# Nanobody mutations against a Sphaerisporangium anti-anti-sigma regulatory factor

Target sequence: MTSMVVSSRFVVIGLRGHLGPSTYSALKERLAWALALMLPPRIIVDVSELASARTEGVTVLRNGTDHARAAGGLLLVCGNAAVLGSAEEGGPLDVRSTMGEAIREIALHGGDQGSGQPSG

Starting nanobody, numbered sequentially like the target: QVQLQESGGGLVQPGGSLRLSCAASGLTSSFYAMSWYRQAPGKERELVATTLSRGDRTQYADSVKGRFTISRDNAKNTVSLQMNSLKPEDTAVYYCNLLAFSGSDLYSYWGQGTQVTVSS

Predicted starting complex, target first:
Amino acid sequence: MTSMVVSSRFVVIGLRGHLGPSTYSALKERLAWALALMLPPRIIVDVSELASARTEGVTVLRNGTDHARAAGGLLLVCGNAAVLGSAEEGGPLDVRSTMGEAIREIALHGGDQGSGQPSG
Amino acid sequence: QVQLQESGGGLVQPGGSLRLSCAASGLTSSFYAMSWYRQAPGKERELVATTLSRGDRTQYADSVKGRFTISRDNAKNTVSLQMNSLKPEDTAVYYCNLLAFSGSDLYSYWGQGTQVTVSS
Repeated sequence: MTSMVVSSRFVVIGLRGHLGPSTYSALKERLAWALALMLPPRIIVDVSELASARTEGVTVLRNGTDHARAAGGLLLVCGNAAVLGSAEEGGPLDVRSTMGEAIREIALHGGDQGSGQPSG
Repeated sequence: QVQLQESGGGLVQPGGSLRLSCAASGLTSSFYAMSWYRQAPGKERELVATTLSRGDRTQYADSVKGRFTISRDNAKNTVSLQMNSLKPEDTAVYYCNLLAFSGSDLYSYWGQGTQVTVSS
């Protein structure tokens, strides 16, 4: 199950329950939307209510993270990241412990990048 | 691979209307966001409007709400932007963007841009 909250400075995608075959389409749809909503992207994925995740879902998050970074922005994961198996298979996610920490990191990144051009 | 072609730009007087179109060719994914961005001289590229390939989600920049309407024709993989009540501050190069997943992989495509000039 996914949710989404949009502000002028960032987008929050909430994941709860199980990230598996029945939820991949929703996650991909939310990520595509969030990545398109602002340039550079500023996204927080909150996994505090996520109970489990399958490998393909984690790969989707990782590829979203890499895309956001390449576009000069950030995609940060916050909450109980252990459920994602944050081992190094396929590369790291950008994890913060709390929503507050993630918001602070976004604010610092946005303040330092005034051009809007991806650093590609 | 995927190519985007914008059309419909031009010179128009304040208060006038234009309709932009963006056609995607070579697209094999059913999960994507199509967006219009614009960039005026000396300014950052900014989102104008976005829509998903599925569902009913649309989003507009505050500066264009009520004046611009994004629409899509999924059979033709085409997105359009109807721009009414145009103002000099709408003058910019308008870019079509497509952001799509193929499996777990994420791709971003840009058109070449089409000039819109609003001047008396």

All structures and binding outcomes here are computed predictions rather than measurements.

## Step 1: R to F at position 57

Q: What does R to F at position 57, in the binder's CDR2, do?

A: It is predicted to be deleterious, so R57 stays. Both side chains pack against target W33. Removing the positive charge near target R30 might seem helpful, and the contacts leave the result unexplained.

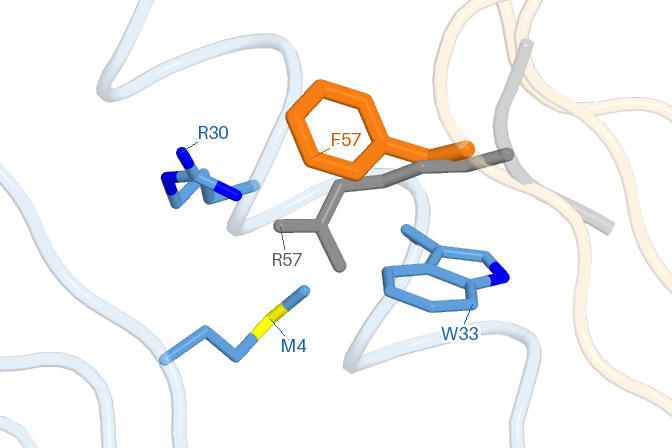
R to F at position 57 near target M4, R30 and W33, with the old side chain gray, the new one orange and target residues blue. Here and below, any dashes link polar atoms that lie close in one sampled model; the text follows the consensus of the predictions, so the two can differ.

## Step 2: S to D at position 108

Q: How does S to D at position 108, in CDR3, fare?

A: Predicted affinity is essentially unchanged, and S108 remains. Serine grazes target H67 and aspartate rests against it, but the closer contact brings no evident gain.

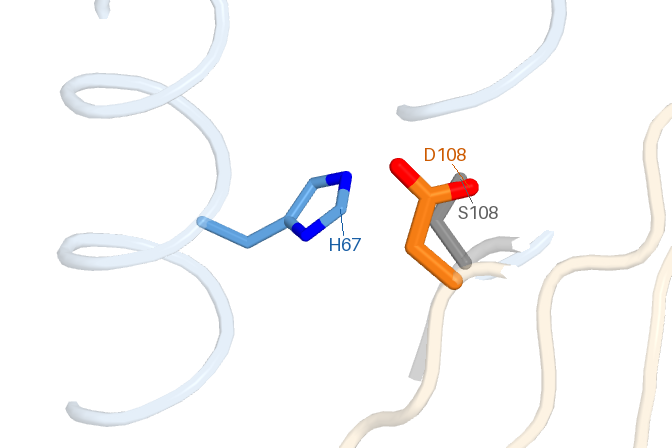
S to D at position 108, with target H67.

## Step 3: T to G at position 50

Q: What follows from T to G at position 50, in CDR2?

A: The mutation is predicted to be neutral and is not kept. Threonine packs against target W33, which glycine hardly reaches, suggesting that this contact is dispensable.

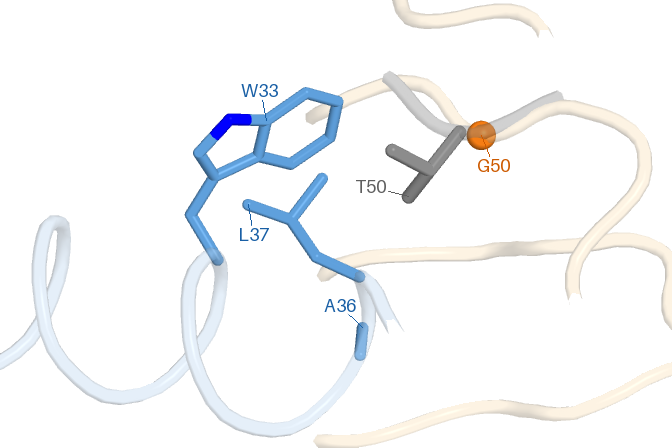
T to G at position 50, with target W33, A36 and L37.

## Step 4: F to T at position 101

Q: What about F to T at position 101, in CDR3?

A: Predicted affinity is far lower, so F101 stays. Its ring lies against target K28, L31 and V60, whereas the threonine variant cannot be placed reliably. A small polar side chain probably cannot cover this largely hydrophobic patch.

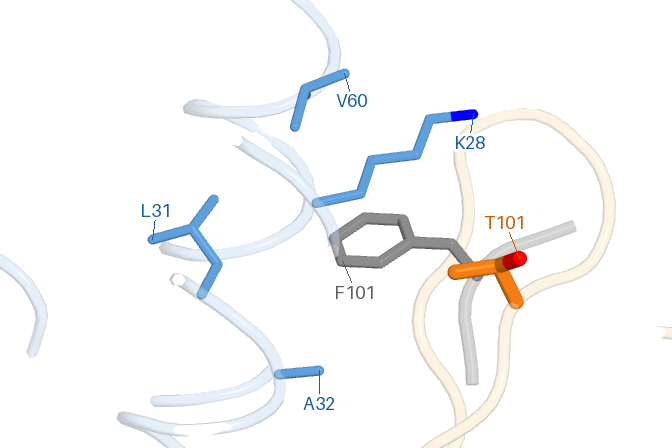
F to T at position 101, with target K28, L31, A32 and V60.

## Step 5: L to Q at position 106

Q: How does L to Q at position 106, in CDR3, affect binding?

A: It is predicted to be strongly deleterious and is dropped. Leucine packs against target H67; with glutamine, no trustworthy binding arrangement emerges. The two are similar in size, so this site likely needs nonpolar character.

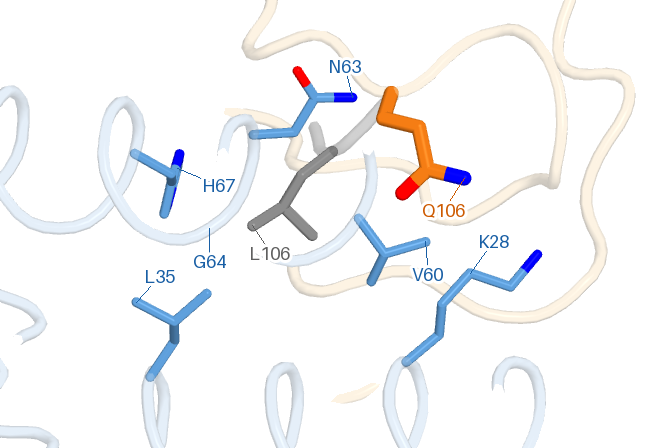
L to Q at position 106, with target L35, N63, G64 and H67.

## Step 6: S to T at position 104

Q: What does S to T at position 104, in CDR3, do?

A: Predicted affinity is higher, and T104 joins the running best. Like serine, threonine touches target T59 and makes a backbone hydrogen bond to N63. It also reaches target E56 and V60, so its extra methyl group plausibly fills spare room.

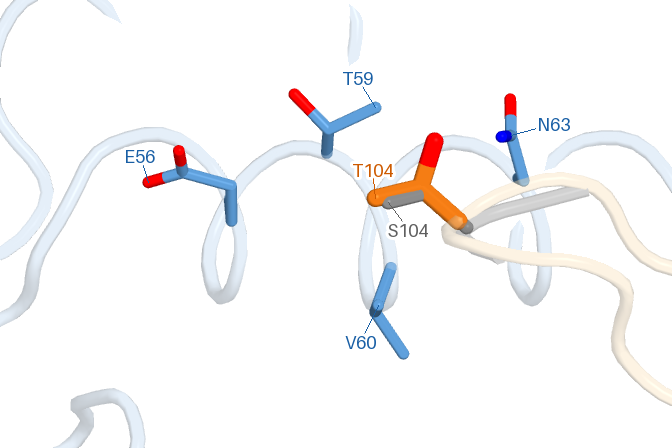
S to T at position 104, with target E56, T59, V60 and N63.

## Step 7: R to F at position 57

Q: How does R to F at position 57 fare with T104 in place?

A: Again it is predicted to be deleterious, and R57 stays. Packing against target W33 persists and the like-charge pairing with R30 disappears, so the contacts still offer no explanation.

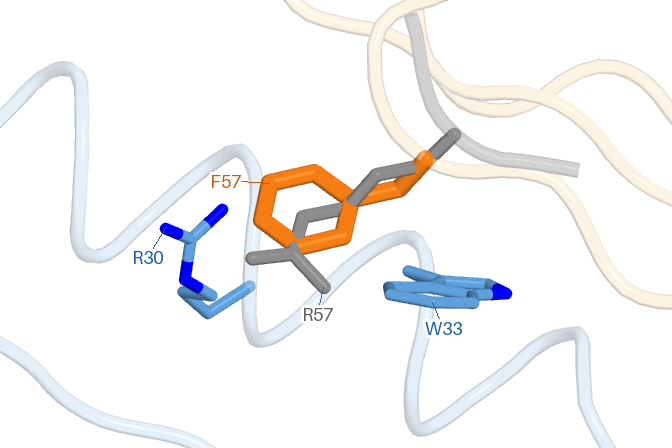
R to F at position 57, with target R30 and W33.

## Step 8: L to W at position 52

Q: What follows from L to W at position 52, in CDR2?

A: Predicted affinity is lower, so L52 remains. Leucine packs against target W33, while tryptophan only brushes target E29. Binder A33 also loses contact with target A32, suggesting that the bulky double ring disturbs the neighboring fit.

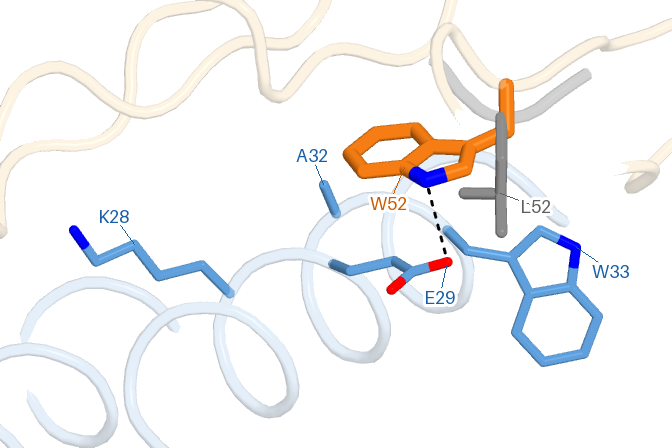
L to W at position 52, with target K28, E29, A32 and W33.

## Step 9: L to I at position 99

Q: What about L to I at position 99, in CDR3?

A: This mutation is predicted to be beneficial and enters the running best. Leucine touches target A32, L35 and A36; isoleucine keeps the first two, and binder W110 gains contact with target L39. Branching nearer the backbone may seat the binder better on this nonpolar stretch.

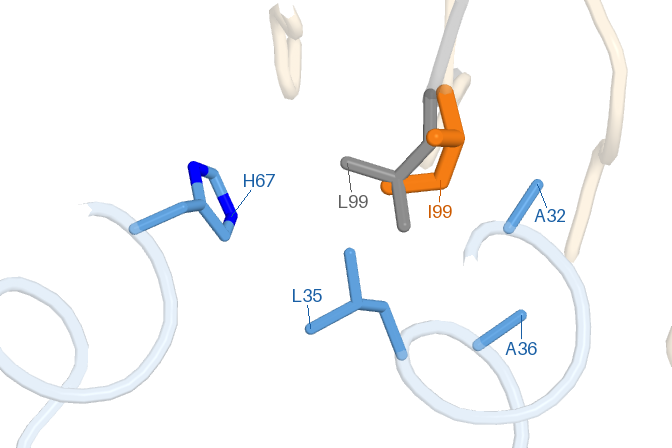
L to I at position 99, with target A32, L35, A36 and H67.

## Step 10: F to E at position 31

Q: How does F to E at position 31, in CDR1, affect binding?

A: Predicted affinity is higher, and E31 is carried forward. In the running best, phenylalanine has no consistent target contact. Glutamate hydrogen-bonds to target S25 and packs against S25, K28 and E29, while binder R54 gains contact with target E29. A carboxylate probably suits this polar patch better than an aromatic ring.

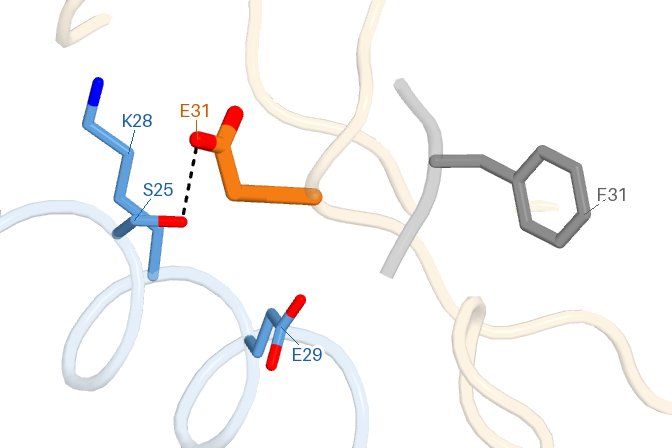
F to E at position 31, with target S25, K28 and E29 and the old binder overlaid on the new pose.

## Step 11: S to D at position 35

Q: What does S to D at position 35, in CDR1, do?

A: It is predicted to be deleterious, so S35 stays. Both residues merely graze target A36, and binder R54 loses its packing against target E29. These contacts explain little, though a larger, charged group may fit poorly beside the alanine.

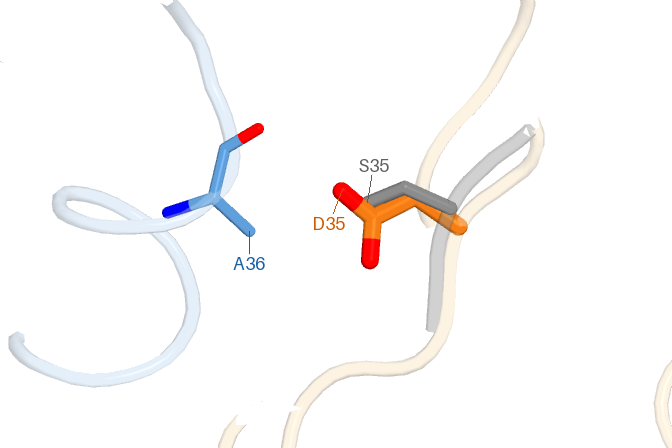
S to D at position 35, with target A36.

## Step 12: R to N at position 54

Q: How does R to N at position 54, in CDR2, fare?

A: The predicted effect is neutral, and R54 remains. Arginine packs against target E29 and forms a salt bridge with it, whereas asparagine scarcely reaches it. Binder R57 gains contact with target M4, so either that compensates or the bridge matters little.

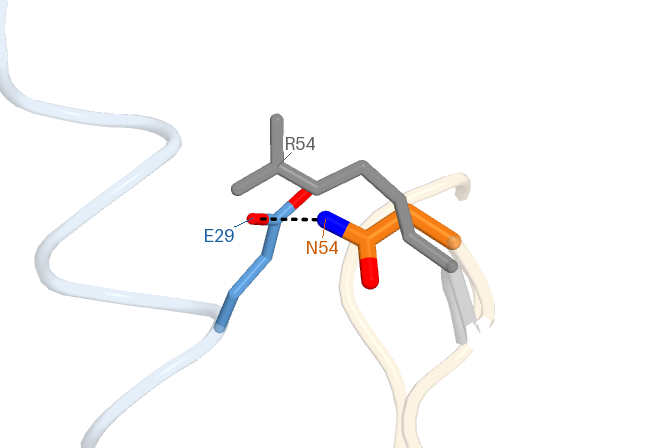
R to N at position 54, with target E29.

## Step 13: L to F at position 52

Q: What follows from L to F at position 52?

A: Predicted affinity holds about level, and L52 stays. Both residues pack against target E29 and W33, and binder S35 gains a hydrogen bond to the backbone of target A36. The site apparently accommodates phenylalanine more readily than tryptophan.

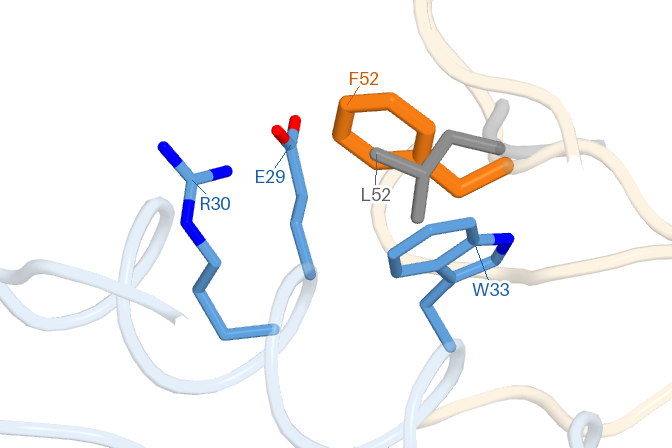
L to F at position 52, with target E29, R30 and W33.

## Step 14: R to A at position 54

Q: What about R to A at position 54?

A: It is predicted to be neutral and is not adopted. Alanine gives up the packing and salt bridge with target E29 and makes no lasting contact. The bridge therefore seems to contribute little, as is common for charge pairs exposed to water.

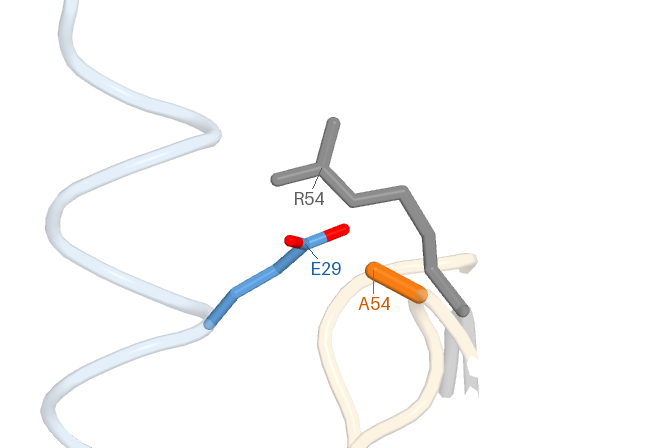
R to A at position 54, with target E29.

## Step 15: S to W at position 35

Q: How does S to W at position 35 affect binding?

A: Predicted affinity is much lower, so S35 remains. Tryptophan presses against target A36, which serine only skims, and binder R57 no longer lies near target R30. Together with the aspartate result, this suggests little room for a larger side chain.

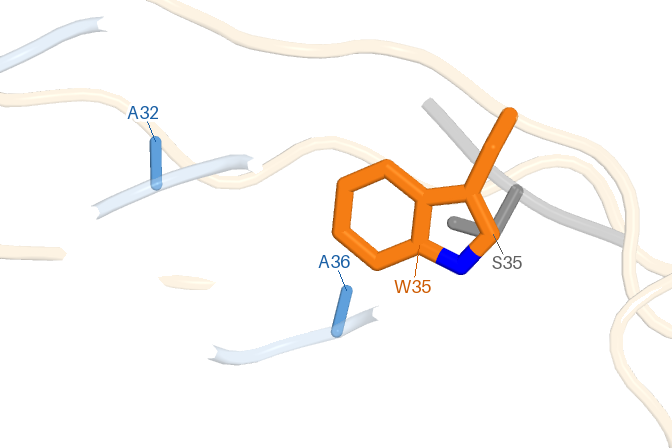
S to W at position 35, with target A32 and A36.

## Step 16: R to K at position 54

Q: What does R to K at position 54 do?

A: Predicted affinity is about the same, leaving the running best unchanged. Lysine preserves both the packing and the salt bridge with target E29, at a position that also tolerates their loss.

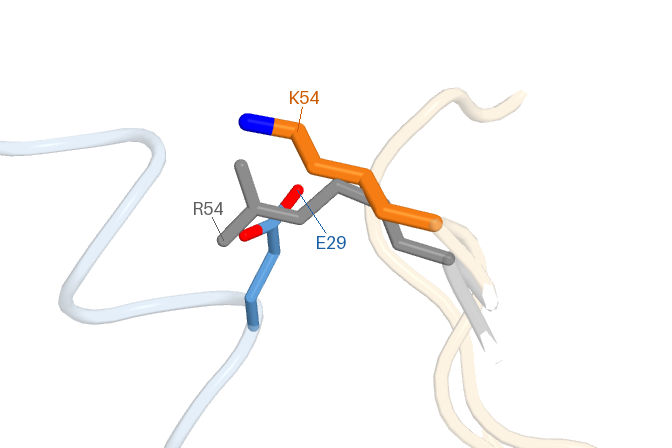
R to K at position 54, with target E29.

## What this target wants from a binder

The overall best combines S to T at position 104, L to I at position 99 and F to E at position 31. Its interface is confidently modelled, and its predicted affinity is far higher than the starting nanobody's.

Final sequence: QVQLQESGGGLVQPGGSLRLSCAASGLTSSEYAMSWYRQAPGKERELVATTLSRGDRTQYADSVKGRFTISRDNAKNTVSLQMNSLKPEDTAVYYCNLIAFSGTDLYSYWGQGTQVTVSS

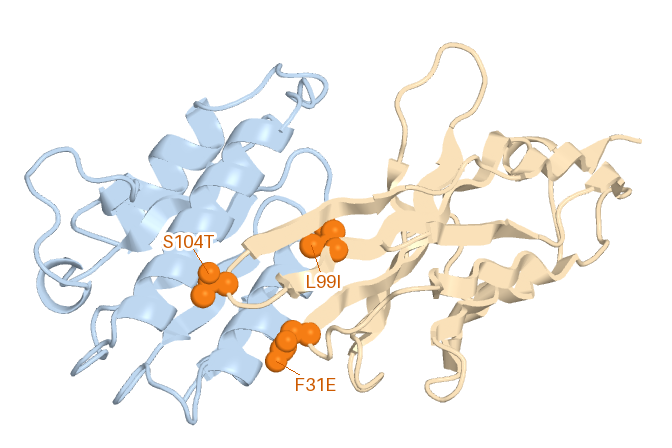
The final complex, with the target pale blue, the binder pale orange and side chains that differ from the start as orange spheres.

The predictions favor a largely nonpolar CDR3 lying against the target's helices: binder F101 on target K28, L31 and V60, L106 on L35 and H67, and I99 on A32, L35 and A36. Small, branched binder T104 suits target E56, T59 and V60, while polar E31 suits target S25, K28 and E29.

Around target W33, they favor leucine or phenylalanine at binder position 52 and arginine over phenylalanine at 57. Binder positions 50, 54 and 108 tolerate the mutations tried. The changes to avoid are polar replacements at 101 or 106, tryptophan at 52, and added bulk or charge at 35, where small serine is preferred.